A minibinder against squalene-hopene cyclase

The starting design was a 93-residue minibinder that lay with its opening loop and its first and third helices against a largely helical patch of squalene-hopene cyclase from Pseudomonadota. Its structures were all predicted, and every verdict on binding came from computation on those structures rather than from measurement.

The target sequence: MANLCLTAQKRTQQPDGSWWGRWGTNYIYGTWSVLAGLALAGEDKSQPYIARAIEWLRSRQHADGGWGETNDSYIDPKLSGTNGGESTSNFTAWALLAQMAFGDCESDSVKRGIAYLQSVQQEDGFWWHRSHNAPGFPRIFYLKYHGYTAYFPLWALARYRRLAGAAAARGSATRGAAAVPATDTAVA

The starting binder: GFFDFNFFDLEDMKEMMEMLLEILENGGSGDPKDLRQTMQKRFRDFMEQFEKEAKDKKDKGEPFTPEDFDMFMMAFQNMMNDIMMEFAEAKKR

The binder's Phe7, Phe8, Met16, Met19, Leu20 and Ile23 covered a hydrophobic stretch that included the target's Leu40, Phe126, Leu154 and Trp155. From the third helix, Phe69, Met73, Phe76, Met80 and Met84 met a run of target aromatics, among them Tyr29, Trp32, Tyr151 and Phe152. Alongside, the binder's Asp9, Asp12 and Glu15 formed salt bridges with the target's Arg159, Arg161 and Arg162. Each step was made on the running best and compared with it.

The first step, Asp12Glu/Glu15Asn/Ile23Leu, gave a loss in predicted affinity. In the first helix, Glu12 kept the salt bridges to the target's Arg159 and Arg162, and Leu23 still lay against its Gly125 and Phe126. Neutral Asn15, however, gave up the salt bridge to the target's Arg161. That lost charge pair was a plausible cause, though the replacements were not tested separately.

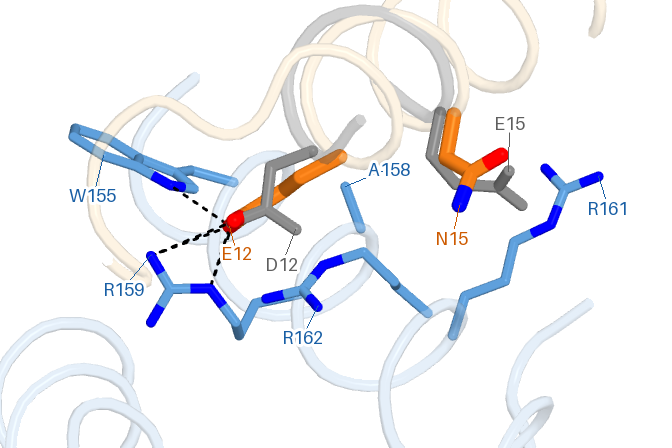
Asp12Glu and Glu15Asn near the target's Arg159, Arg161 and Arg162, with old side chains in gray, new ones in orange and target residues in blue. Only one of the repeated predictions is pictured each time, with dashes for its possible hydrogen bonds; the description keeps to bonds found in a majority of the models.

For the binder carrying Met16Ser/Phe50Ile/Phe64Arg, modelled association was less favorable than for the running best. Met16 had rested against the target's Leu154, Trp155 and Ala158, which the small, polar serine hardly reached. Arg64, in a loop, lost phenylalanine's contact with the target's Leu40, and Ile50 made no lasting contact. The binder shifted, and its Met73 and Phe76 left the target's Trp155. Together, the replacements seemed to strip away too much hydrophobic cover.

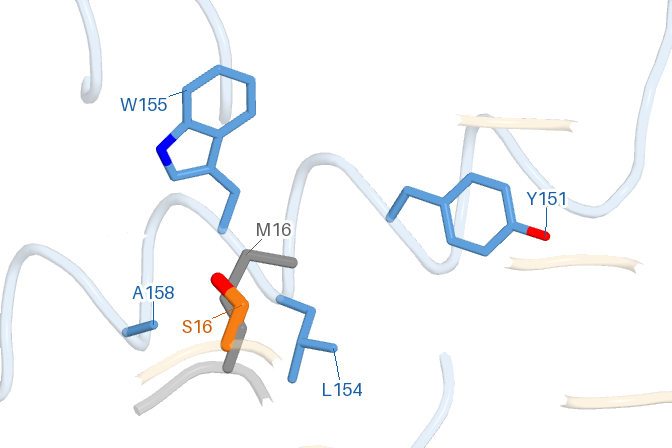
Met16Ser beside the target's Leu154, Trp155 and Ala158.

Adding Asn6Ser/Asp12Val/Asp82Pro was expected to weaken binding. Ser6 preserved a hydrogen bond to the target's Arg159, as a bond made through the backbone can. Val12 still touched the target's Arg159 and Arg162 but had no charge to pair with them, and the binder moved, losing its Asp9 salt bridge too. Position 82 had no stable target contact either way, but a proline there may have strained the third helix.

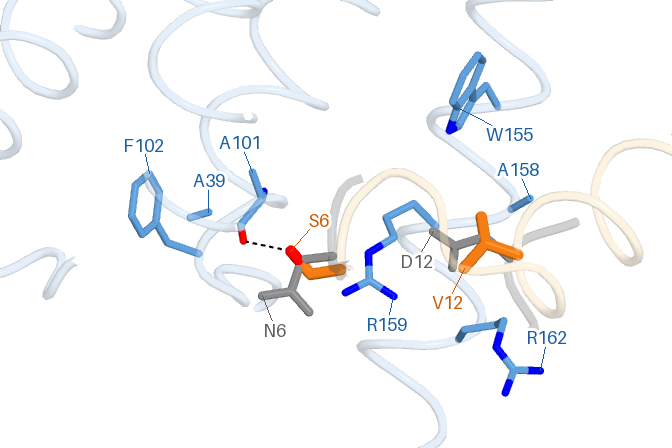
Asp12Val and Asn6Ser, with target residues including Trp155, Arg159 and Arg162.

Introducing Met84Trp alone lowered the predicted affinity. This third-helix methionine had fitted among the target's Phe126, Trp128 and Tyr151. Tryptophan kept the first two but lost Tyr151, and far away the binder's Phe7 came off the target's Leu40. A flexible chain apparently suited this aromatic corner better than a large, rigid ring.

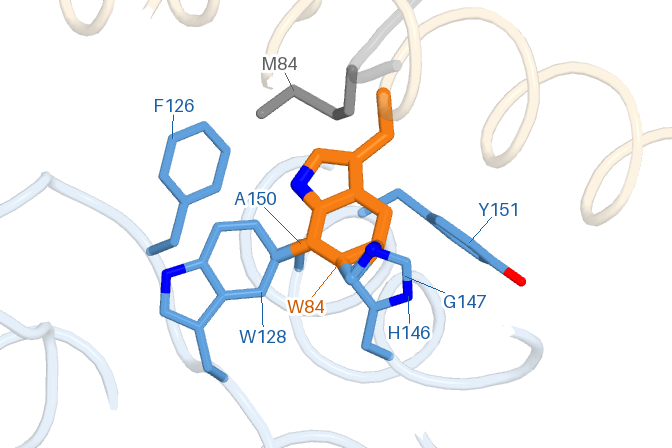
Met84Trp among the target's Phe126, Trp128 and Tyr151.

With Phe50Arg, the running best was predicted to be outperformed. Phe50, in the second helix, had only grazed the target's Leu40, and arginine made no persistent target contact, so the contacts did not explain the gain. The replacement was carried forward.

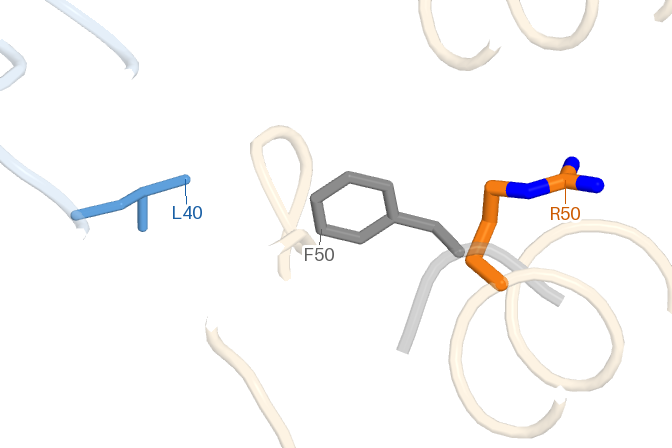
Phe50Arg and the target's Leu40.

When introduced into this new running best, Phe76Met/Gln77Tyr impaired predicted binding. Phe76 had been nestled against the target's Tyr151, Phe152 and Trp155, and methionine held none of them. Tyr77 kept Tyr151 and reached the target's Gly147 and Tyr148, but lost glutamine's contact with Phe152. The new ring probably could not make up for the one removed from the middle of the aromatic cluster.

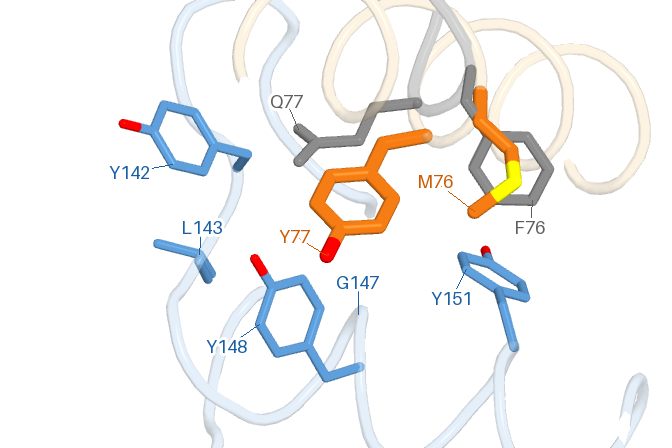
Gln77Tyr and Phe76Met near the target's Gly147, Tyr148 and Tyr151, with the old binder laid onto the new pose.

The next step, Asn81Asp/Lys91Arg, brought a gain in computed affinity. Asn81, in the third helix, had merely brushed the target, whereas aspartate settled against the target's Tyr151 and hydrogen-bonded to it. A carboxylate is a good acceptor for a tyrosine hydroxyl. The binder's Asp70 also gained contact with the target's Tyr29, while Arg91, like the lysine, stayed at the fringe of the target's Asp124. The new hydrogen bond was the likelier explanation, though it was not isolated, and both replacements were kept.

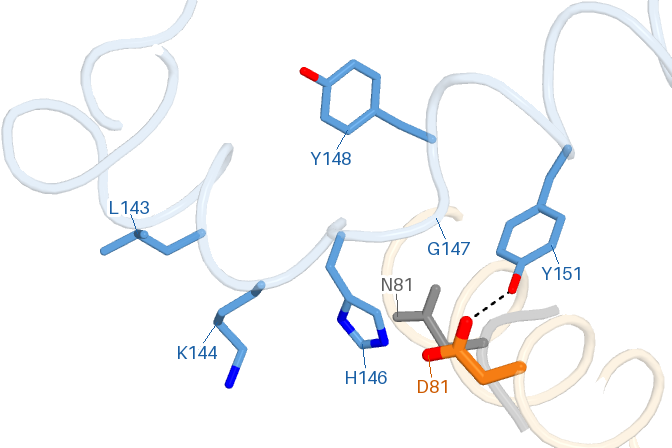
Asn81Asp with the target's Lys144, Gly147 and Tyr151.

For the binder carrying Asp12Tyr, predicted association was far less favorable. In the running best, Asp12 hydrogen-bonded to the target's Trp155 and formed salt bridges with its Arg159 and Arg162. The tyrosine variant could not be placed on the target with confidence, so its contacts were unknown. A bulky, neutral ring presumably could not stand in for a compact acid there.

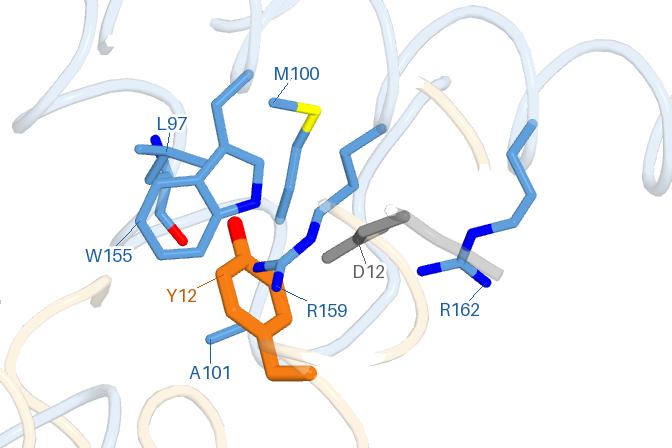
Asp12Tyr near the target's Trp155, Arg159 and Arg162, with the variant laid onto the earlier design's pose.

Adding Glu11Gly/Met19Ile/Met85Lys was expected to tighten binding. Ile19 met the same target residues as the methionine, Leu154, Leu157, Ala158 and Arg161. Gly11 gave up most of glutamate's contact with the target's Arg162, and position 85 stayed off the interface. Elsewhere, the binder's Phe7 gained the target's Trp155, while its Asp70 lost a salt bridge to the target's Arg22. These mixed changes offered no clear explanation, and all three replacements went forward.

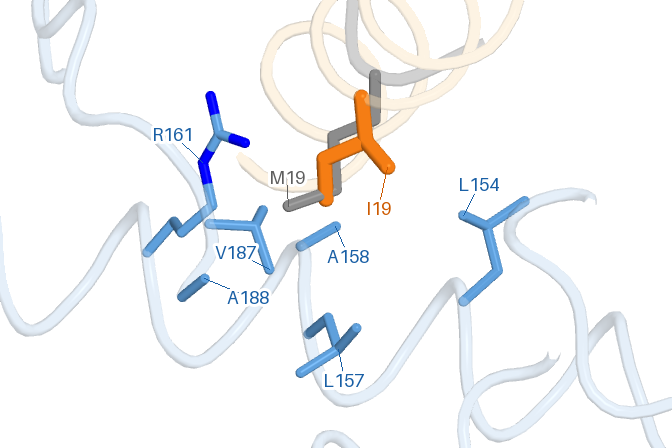
Met19Ile against the target's Leu154, Leu157, Ala158 and Arg161.

Introducing Phe69Tyr/Asp70Phe/Met84Trp sharply lowered the predicted affinity. Phe69 had sat against the target's Tyr29, Trp32 and Ser33, which tyrosine only skimmed. Phe70 lost aspartate's hydrogen bond to the target's Tyr29 and its contact with Phe141, and Trp84 retained only the target's Phe126. The binder shifted, and the hydrogen bond from its Asn78 to the target's Lys144 disappeared. Enlarging three side chains along one helix may have kept it from seating properly.

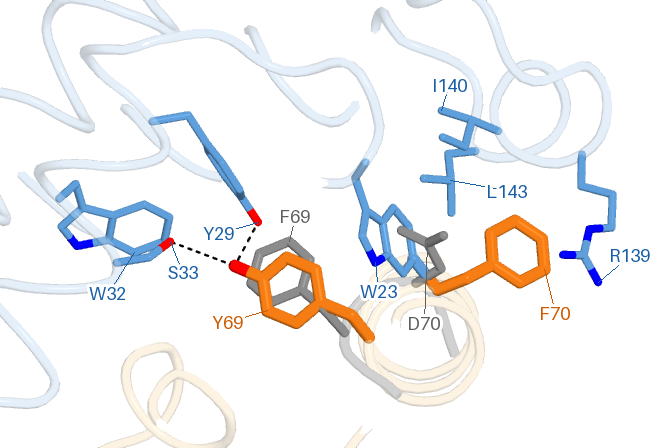
Phe69Tyr and Asp70Phe near the target's Tyr29, Trp32 and Ser33, with the old binder laid onto the new pose.

With Lys14Gly/Leu20Arg/Glu22Thr, the running best was predicted to remain much the better binder. No reliable placement emerged for the variant, so only the old contacts offered clues. Leu20 had lain against the target's Phe126 and Leu154, an unwelcoming place for a charge, and Glu22 had paired with the target's Arg161. Lys14 had no regular target contact, but glycine could have loosened the first helix. Any of the three might have contributed.

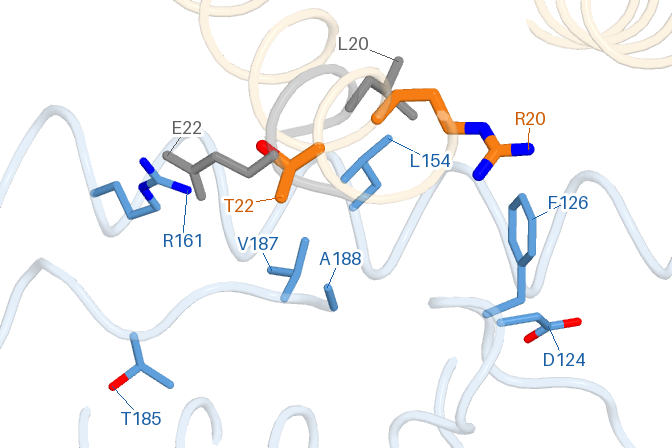
Leu20Arg and Glu22Thr with the target's Phe126, Leu154 and Arg161.

When introduced into the binder, Phe8Val/Phe69Ser/Met73Gln severely impaired modelled binding. Val8, in the opening loop, still reached the target's Trp155, but Ser69 lost hold of the target altogether. Met73 had fitted among the target's Trp32, Phe152 and Trp155, whereas glutamine made only glancing contacts. The binder's hydrogen bonds from Asp70 and Asn78 went as well. Polar side chains seemed a poor match for this aromatic surface.

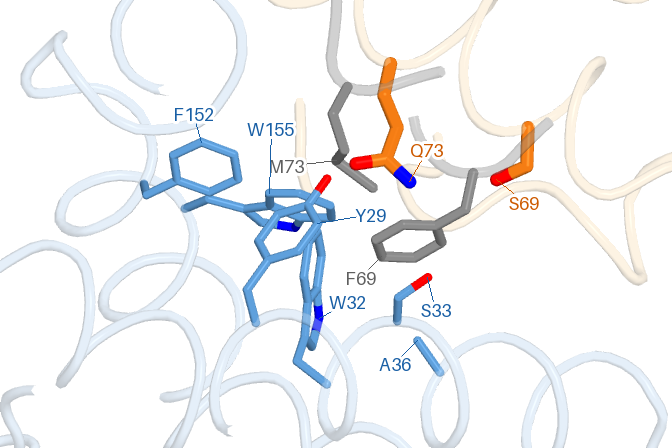
Met73Gln and Phe69Ser facing the target's Tyr29, Trp32, Phe152 and Trp155.

Phe69Ser on its own gave a loss in predicted affinity. Serine left the target's Trp32 and Ser33 and scarcely reached its Tyr29. Further along the helix, the binder's Met73 came off the target's Trp155, and Asn78 again lost its hydrogen bond. The phenyl ring therefore appeared to help seat its neighbors. The loss was smaller than in the preceding step, suggesting that Phe8Val, Met73Gln or both had added to the damage there.

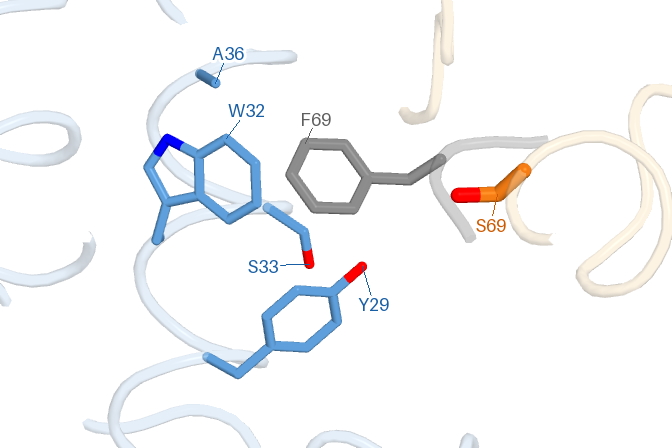
Phe69Ser opposite the target's Tyr29, Trp32, Ser33 and Ala36.

For the binder carrying Asp70Glu/Arg91Phe, computed association was less favorable than for the running best. Glu70 preserved the hydrogen bond to the target's Tyr29, but the longer chain lay against its Trp23 and Tyr29 instead of Phe141. Phe91 lost arginine's faint contact with the target's Asp124, and the bond from the binder's Asn78 to the target's Lys144 vanished. Neither replacement could be singled out.

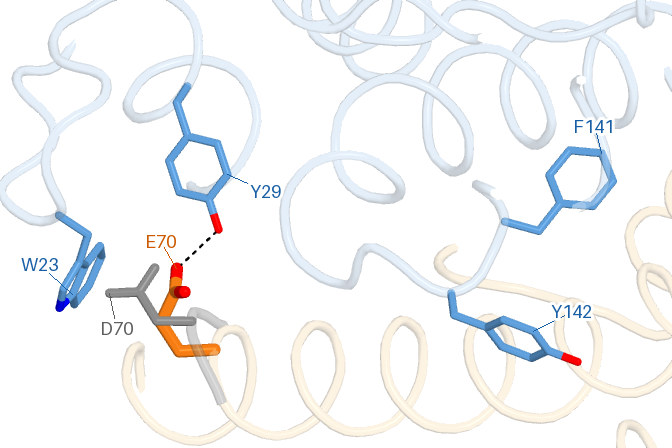
Asp70Glu among the target's Trp23, Tyr29 and Phe141.

Adding Asp12Asn was expected to make binding much weaker. Asparagine is nearly the same size and shape as aspartate, so this step largely isolated the charge. It hydrogen-bonded to the target's Arg159 and Arg162, but the salt bridges and the bond to Trp155 were gone. The binder shifted, its Phe7 losing the target's Leu40 and Arg159 and its Phe69 losing Trp32. The negative charge seemed to hold much of the interface in register.

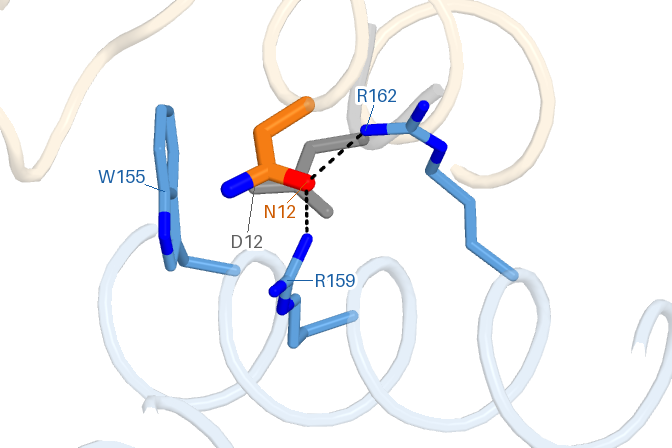
Asp12Asn beside the target's Trp155, Arg159 and Arg162.

Introducing Phe5Met/Phe69Leu/Met74Trp lowered the predicted affinity. Met5 gave up a marginal contact with the target's Leu40, while Trp74 kept the target's Phe141 and added Ile140. Leu69 held on to the target's Ser33 but lost Tyr29 and Trp32, and the binder's Asn78 hydrogen bond was lost again. Although leucine was not tested alone, the result fitted the idea that position 69 needed a phenyl ring and not just a hydrophobic side chain.

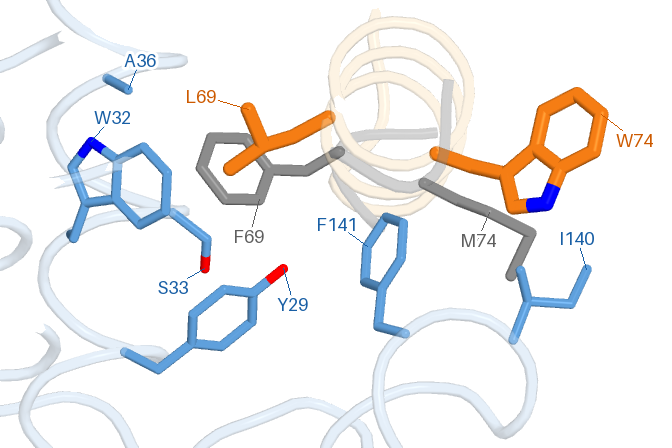
Phe69Leu and Met74Trp with the target's Tyr29, Trp32, Ser33, Ile140 and Phe141.

The best design overall thus carried Glu11Gly/Met19Ile/Phe50Arg/Asn81Asp/Met85Lys/Lys91Arg. It was predicted to bind far better than the starting design, with a confidently modelled interface.

The final binder: GFFDFNFFDLGDMKEMMEILLEILENGGSGDPKDLRQTMQKRFRDFMEQREKEAKDKKDKGEPFTPEDFDMFMMAFQNMMDDIMKEFAEARKR

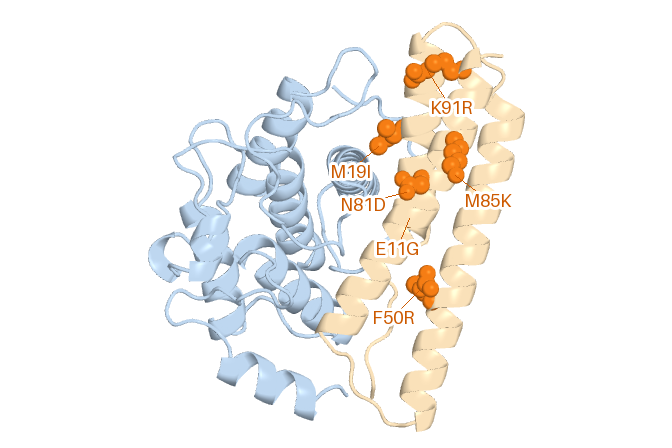
The whole final complex, with the target in pale blue, the binder in pale orange and the side chains that differ from the start as orange spheres.

What the predictions favored against this target was a hydrophobic face edged with well-placed acids. Single replacements gave the firmest evidence, supporting the binder's Asp12 for the target's Arg159, Arg162 and Trp155, Phe69 for its Tyr29 and Trp32, and the flexible Met84 among its Phe126, Trp128 and Tyr151. Arginine was also preferred to phenylalanine at binder position 50, for reasons the contacts left open.

Combined replacements pointed more tentatively to the binder's nonpolar Met16, Leu20, Met73 and Phe76 over the target's hydrophobic core, with isoleucine accommodated at position 19. They also supported the binder's Glu15 and Glu22 beside the target's Arg161, and its Asp70 and Asp81 as hydrogen-bond partners for the target's Tyr29 and Tyr151. On the binder, the predictions argued against neutralizing the acids that paired with target arginines, above all Asp12, against putting small or polar side chains into the hydrophobic face, and against trading Met84 for a bulky tryptophan.